The target is metallothionein: MEVQLKSEITCPNCGHKKVEEMPTESCQFFYECENCKEVIRPNEGDCCVYCSFGSVKCPSIQKKESCC

The starting antibody Fv, numbered sequentially along each chain: VH: QVQLVQSGAEVKKPGASVKVSCKASGYTFTDYFINWMRQAPGQGLEWMGWIDPERGNTKYADKFQGRVTFTLDTSISTAYMELSRLRSDDTAVYYCARLELTYPYLDYWGQGTLVTVSS VL: DVVMTQSPLSLPVTLGQPASISCRSSQSLTYNMGNTLLHWYLQKPGQSPQLLIYKVSSRASGVPDRFSGSGSGTDFTLKISRVEAEDVGVYYCMQVFGEKATFGQGTKLEIK

Computed backbone of the complex, before any changes:
Amino acid sequence: MEVQLKSEITCPNCGHKKVEEMPTESCQFFYECENCKEVIRPNEGDCCVYCSFGSVKCPSIQKKESCC
Amino acid sequence: QVQLVQSGAEVKKPGASVKVSCKASGYTFTDYFINWMRQAPGQGLEWMGWIDPERGNTKYADKFQGRVTFTLDTSISTAYMELSRLRSDDTAVYYCARLELTYPYLDYWGQGTLVTVSS
Amino acid sequence: DVVMTQSPLSLPVTLGQPASISCRSSQSLTYNMGNTLLHWYLQKPGQSPQLLIYKVSSRASGVPDRFSGSGSGTDFTLKISRVEAEDVGVYYCMQVFGEKATFGQGTKLEIK
């Protein structure tokens, strides 16, 4: 099972999209949109921004581990 | 004017619990996380965790997991921190602080609450 | 968890002289757009901590321009170009990355 490290994140405030390389040793709870400058956080029940707004889940979830 | 006002000093015996309150005013309580820190006498700041007043979810630092509980009463814009099974090394000043979410940082701090744990 | 290590832990300084405080993290704090949620706080004697610098190098409102921050990755520095008597206190770096935050041990700045 191959873990994908790149995810296209979509800003829920402005719709801006960017491909990011996700951290592998921690979950990213805060993310600053480069377009609107809003700092976004996961939807309720998600522990990282990539699980909520990314094209793929964060590496921990892809490996079937608990949220960091 | 943003203000965080904490409850008064407490003296406790080992094995007891303490509950510190943090009453917020001057802003919309549910728009900002409340963080809790402590500072033992002569020591540095130690982050204990946060609570999201909008959703009620929490995160605790590993050291305090299982001993600390954060709660809220949103009707009076108040956050609470309860620490159980107190030991003498829990003697510290406990702080609440508001997390500004646009550029996440702690912008306003309560005045601190001294909790003394002694036999 | 991320460990933040400050040096020095005690910093006696002559009035008017520069001061420099180092903060090192156990892992890189850089994430999207090169942004790093690394902040500096000052706790003056008998007071609650107050925000000094946010996001490595941005001064909080009302903070004099003699304070500056720099760094990236794992190494960060707070500089005071000319120390004044009101700068006495304990300086903390703090990281916010993931769901958790941590403080450095603190650097006590004193006038000698």

Every structure described here, and every gain, loss or lack of change in binding, is computed rather than measured.

What does heavy-chain E54D do to binding?

Prediction: Affinity is expected to stay about the same, so the starting design is kept. In CDR-H2, E54 forms a salt bridge with target R41, which the shorter aspartate hardly reaches. That bridge appears dispensable.

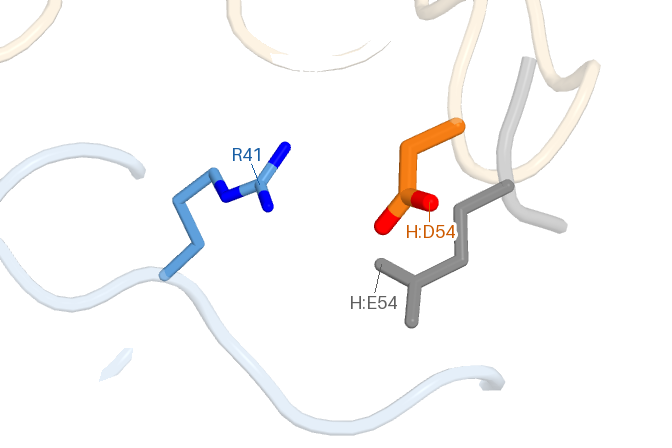
Heavy-chain E54D beside target R41, with the old side chain gray, the new one orange and target residues blue. Only one of the repeated predictions is pictured each time, with dashes for its possible hydrogen bonds; the text follows the consensus of the predictions, so the two can differ.

What about light-chain A101F, in CDR-L3?

Prediction: This mutant is predicted to bind more tightly and becomes the best design so far. Alanine makes no lasting contact, whereas phenylalanine rests against target F30. Pairing the aromatic rings probably buries more nonpolar surface. Elsewhere, light-chain E99 gains contact with target C47, and light-chain N32 loses a hydrogen bond.

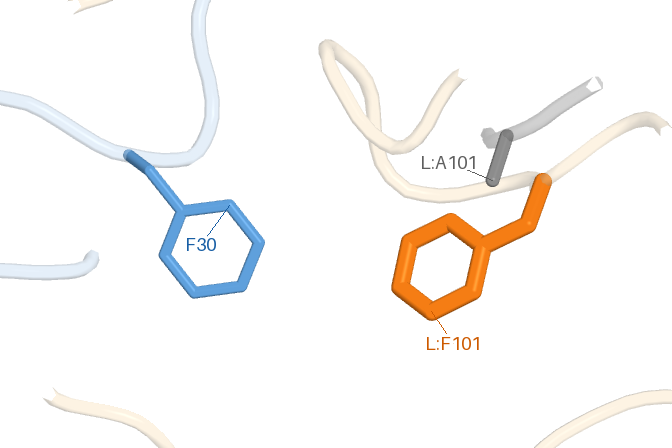
Light-chain A101F beside target F30.

How does heavy-chain W50I fare?

Prediction: The substitution is predicted to impair binding and is dropped. The CDR-H2 tryptophan lies against target F29, and isoleucine seems too small to replace it. The salt bridges from heavy-chain D52 and E54 to target R41 also disappear.

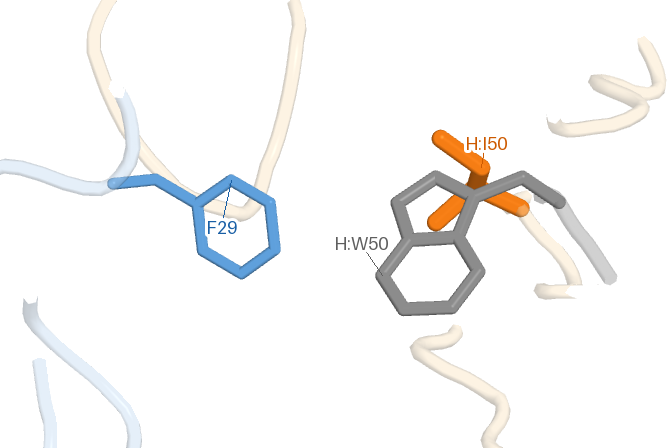
Heavy-chain W50I beside target F29.

What happens with light-chain F97L and E99D together?

Prediction: Binding is predicted to change little, and the pair is not kept. In CDR-L3, leucine only grazes target S26 and Q28, where phenylalanine packs. Aspartate retains target F29 but loses C47, and light-chain L37 leaves target F30.

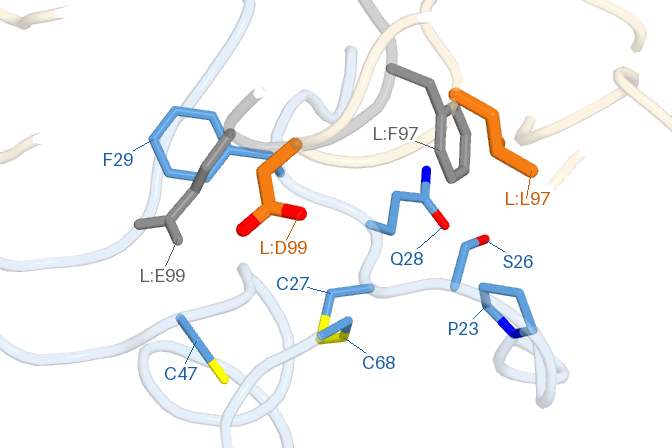
Light-chain F97L and E99D with target residues including S26, Q28, F29 and C47.

What follows from heavy-chain L99W, in CDR-H3?

Prediction: It is expected to reduce affinity, so leucine stays. Leucine just brushes target F30. The much larger tryptophan may not fit, but the mutant cannot be placed reliably enough to tell.

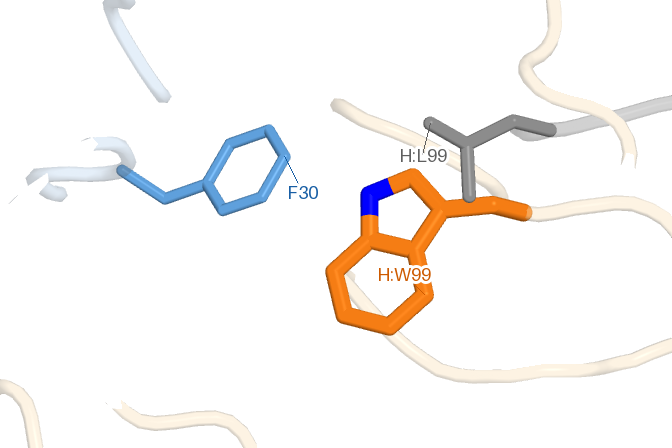
Heavy-chain L99W beside target F30.

How do heavy-chain W50K and light-chain N32K affect binding?

Prediction: The mutant is predicted to bind far more weakly and is discarded. W50 covers target F29, while N32 in CDR-L1 lies against target E20 and Y31 and hydrogen-bonds to Q28. Flexible, charged lysines may replace these contacts poorly, though the new binding geometry is uncertain and neither substitution is isolated.

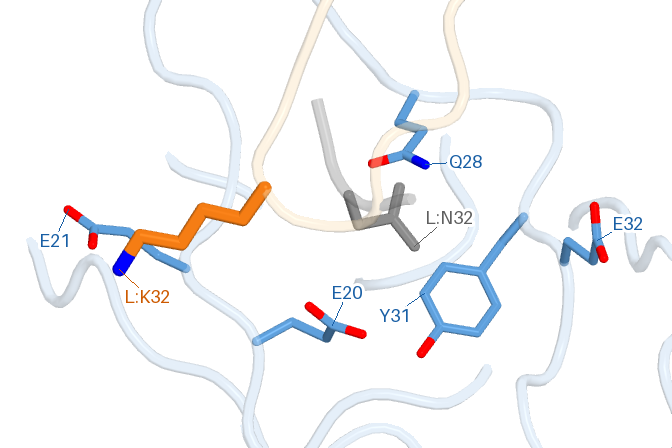
Light-chain N32K, laid onto the earlier design's pose, near target E20, Q28 and Y31.

And heavy-chain L101V with P104K, both in CDR-H3?

Prediction: Together they are expected to reduce affinity sharply, and neither is kept. L101 lightly touches target F30, V39 and R41, and P104 sits against F30. A charge beside that ring could be costly, as could losing proline's rigidity, but no dependable model of the complex shows this.

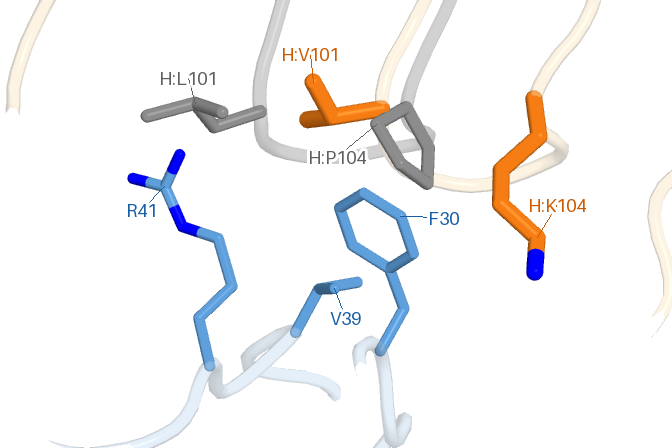
Heavy-chain L101V and P104K with target F30, V39 and R41.

What comes of heavy-chain L101N with light-chain N35S?

Prediction: The pair is predicted to impair binding and is set aside. Asparagine puts a polar group where leucine skims target F30, and serine may be too short for the hydrogen bond from N35, in CDR-L1, to the target E32 backbone. With the mutant's placement uncertain, both explanations are tentative.

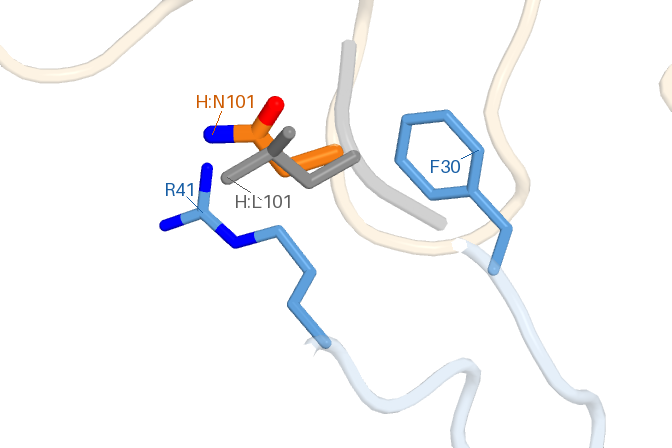
Heavy-chain L101N with target F30 and R41.

What does heavy-chain L101D do?

Prediction: This mutant is predicted to bind more weakly, so leucine remains. Aspartate might seem a partner for target R41, but no reliable pose supports that pairing. Leucine's other target neighbours, F30 and V39, may favor a nonpolar side chain.

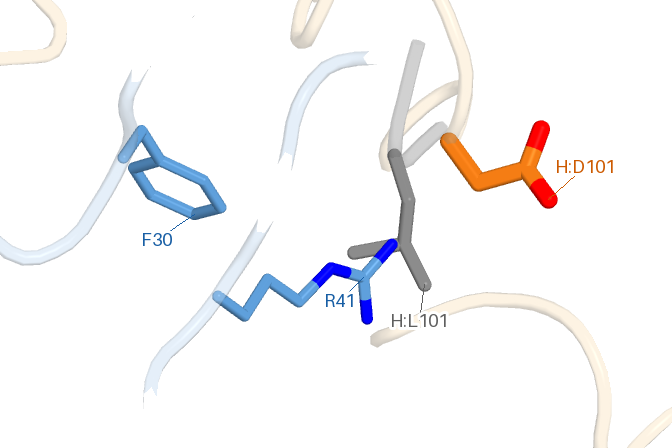
Heavy-chain L101D with target F30 and R41.

How about heavy-chain F33K, in CDR-H1?

Prediction: It is expected to reduce affinity greatly and is rejected. Phenylalanine lies against target R41, and an aromatic face suits arginine, whereas lysine could repel it. This is an inference, since the mutant's contacts are unresolved.

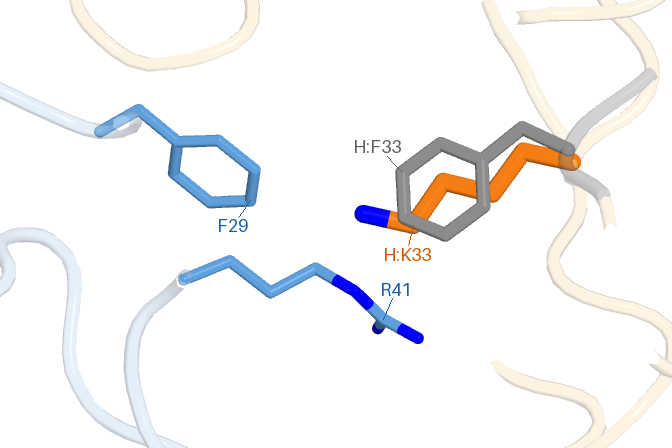
Heavy-chain F33K, laid onto the earlier design's pose, with target F29 and R41.

What does light-chain E99D do alone?

Prediction: The mutant is predicted to bind much more tightly and becomes the best design so far. Aspartate keeps contact with target F29, gives up C47 and forms a backbone-to-backbone hydrogen bond with C27. The antibody shifts, adding hydrogen bonds between the light-chain G98 and target F30 backbones and between light-chain T36 and target E32. Heavy-chain F33, D52 and E54 all release target R41.

The shorter side chain may let CDR-L3 settle against the target backbone. Since E99D is neutral when paired with light-chain F97L, that leucine apparently cancels the benefit.

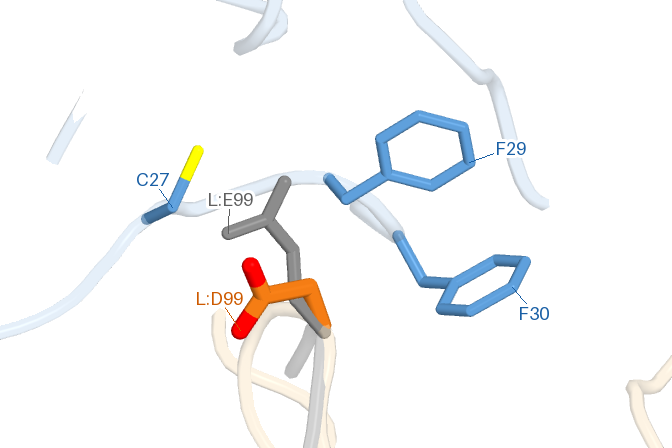
Light-chain E99D, with the old binder laid onto the new pose, near target C27, F29 and F30.

What is the effect of light-chain M33N with D99S?

Prediction: They are predicted to impair binding severely and are dropped. In CDR-L1, position 33 trades a glancing contact with target Q28 for a hydrogen bond to the target E32 backbone. Serine keeps target F29 but bonds to the backbone of C68 instead of C27. The pose moves, and the bonds from light-chain G98 and T36 vanish, losses the new bonds apparently cannot repay.

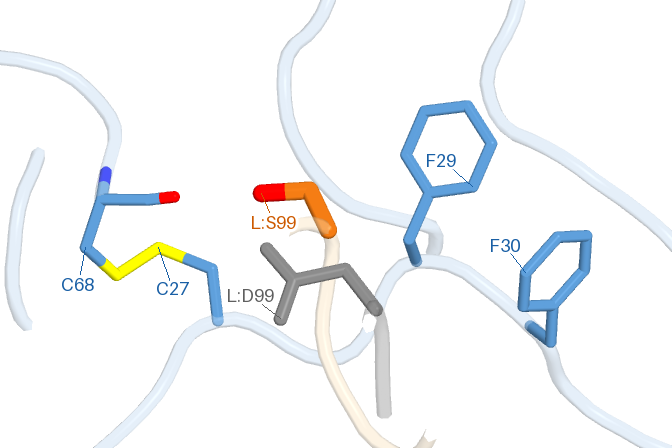
Light-chain D99S with target C27, F29, F30 and C68.

And if light-chain M33N comes with N32S?

Prediction: This mutant is predicted to bind far more weakly and is not kept. N32 hydrogen-bonds to target K18 and the E32 backbone and contacts E20 and Y31, while serine offers only a bond to E20. Position 33 stays marginal. The antibody shifts and regains its salt bridges to target R41, which seemingly cannot offset the lost CDR-L1 network.

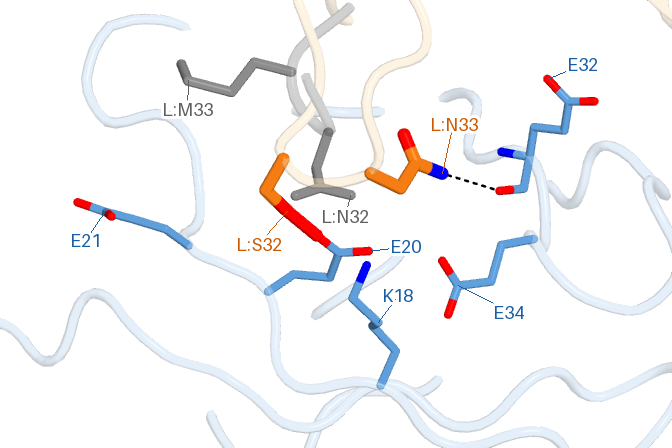
Light-chain N32S and M33N, with the old binder laid onto the new pose, near target K18, E20 and E32.

How do heavy-chain P104L and light-chain L37F fare?

Prediction: The pair is expected to enhance affinity and joins the best design so far. Heavy-chain L104 keeps proline's contact with target F30 and also reaches V39. Light-chain F37, in CDR-L1, keeps target V39 and adds E32. Fuller nonpolar packing probably outweighs the loss of other contacts with target R41, E32 and F30, though neither substitution can be credited alone.

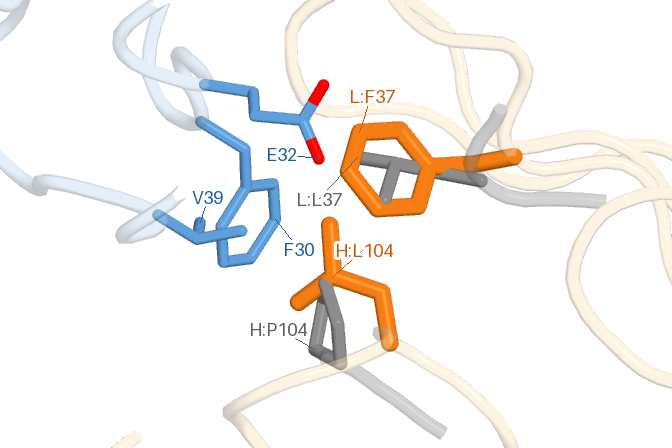
Heavy-chain P104L and light-chain L37F with target F30, E32 and V39.

What about light-chain Y31E with G98Y?

Prediction: These substitutions are predicted to impair binding greatly, and both are discarded. In CDR-L1, glutamate loses tyrosine's faint contact with target E21. The new tyrosine in CDR-L3 meets target P23, S26 and Q28 but lacks glycine's backbone bond to F30, which may matter more than the added packing.

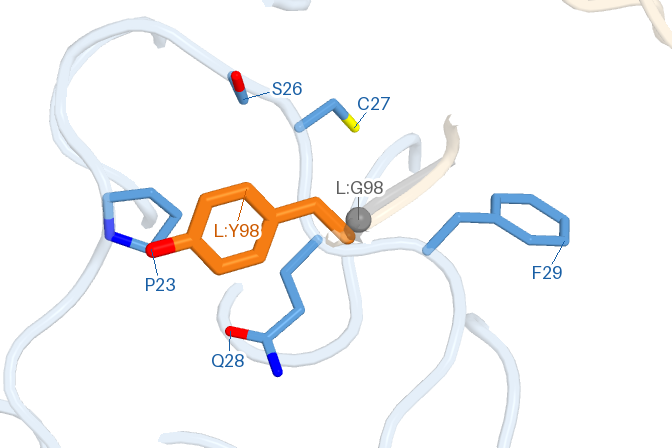
Light-chain G98Y with target residues including P23, S26 and Q28.

What happens with heavy-chain L104G?

Prediction: The mutant is predicted to bind much more weakly, so leucine stays. Glycine removes the side chain that covers target F30 and V39 and may loosen CDR-H3, although no trustworthy pose emerges to confirm either explanation.

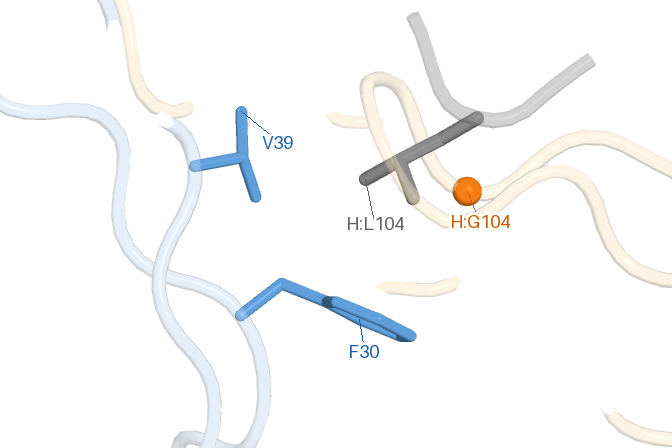
Heavy-chain L104G with target F30 and V39.

How does light-chain G34S, in CDR-L1, compare?

Prediction: Affinity is expected to be essentially unchanged, and glycine is retained. Glycine only skims target E32, and serine makes no persistent contact, so little seems to be at stake.

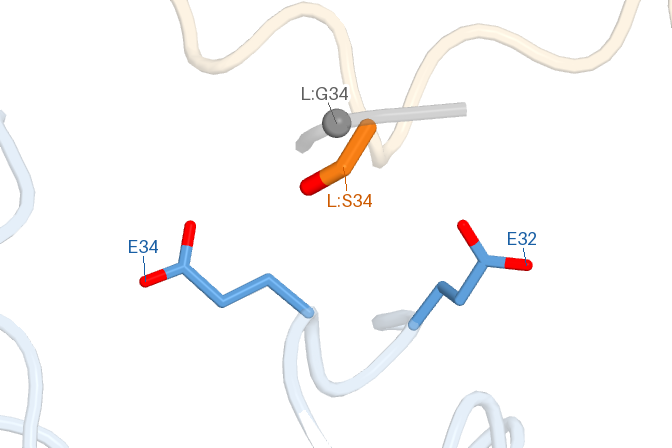
Light-chain G34S with target E32 and E34.

What do light-chain K55D and G98L do together?

Prediction: They are expected to reduce affinity and are not adopted. In CDR-L2, aspartate loses lysine's salt bridge to target E32 and may repel that residue. Leucine keeps the backbone bond to target F30, adds one to F29 and contacts P23 and Q28, but light-chain D99 loses its hold on target C27 and F29. Either disruption could be responsible.

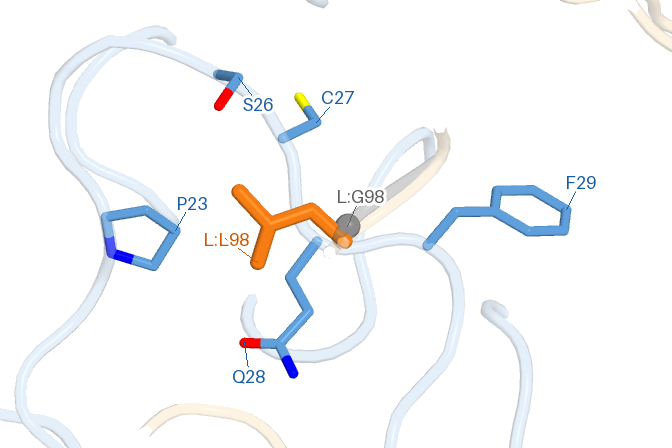
Light-chain G98L with target P23, S26, C27, Q28 and F29.

The best design overall carries heavy-chain P104L and light-chain L37F, E99D and A101F. It is predicted to bind much more tightly than the start, with a confidently modelled interface.

Its sequence is: VH: QVQLVQSGAEVKKPGASVKVSCKASGYTFTDYFINWMRQAPGQGLEWMGWIDPERGNTKYADKFQGRVTFTLDTSISTAYMELSRLRSDDTAVYYCARLELTYLYLDYWGQGTLVTVSS VL: DVVMTQSPLSLPVTLGQPASISCRSSQSLTYNMGNTFLHWYLQKPGQSPQLLIYKVSSRASGVPDRFSGSGSGTDFTLKISRVEAEDVGVYYCMQVFGDKFTFGQGTKLEIK

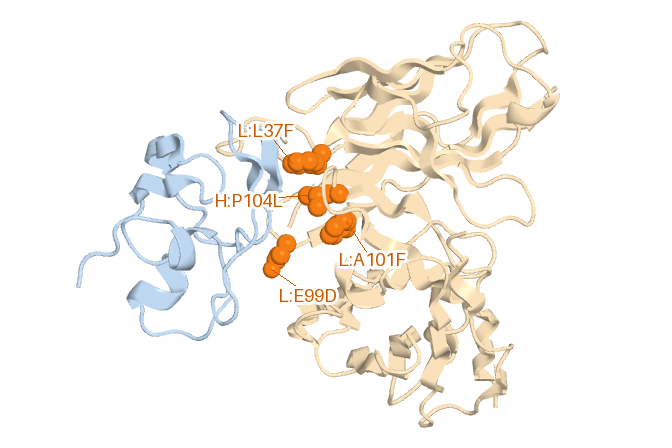
The final complex, with the target pale blue, the binder pale orange and side chains that differ from the start as orange spheres.

What, then, does this target want? The predictions favor aromatic and nonpolar cover for target F29, F30 and V39, supplied by heavy-chain F33, W50 and L104 and light-chain F37 and F101. In CDR-L3 they favor F97 followed by compact G98 and D99, whose backbones pair with target F30 and C27. Along the polar edge they favor keeping light-chain N32 for hydrogen bonding, with light-chain N35 and positively charged K55 facing target E32. Salt bridges to target R41 appear expendable.

The predictions argue against shrinking heavy-chain W50 or L104, putting charge at heavy-chain 33 or 101, and placing tryptophan at heavy-chain 99. Bulk at light-chain 98 also looks unfavorable, though that evidence comes only from paired substitutions.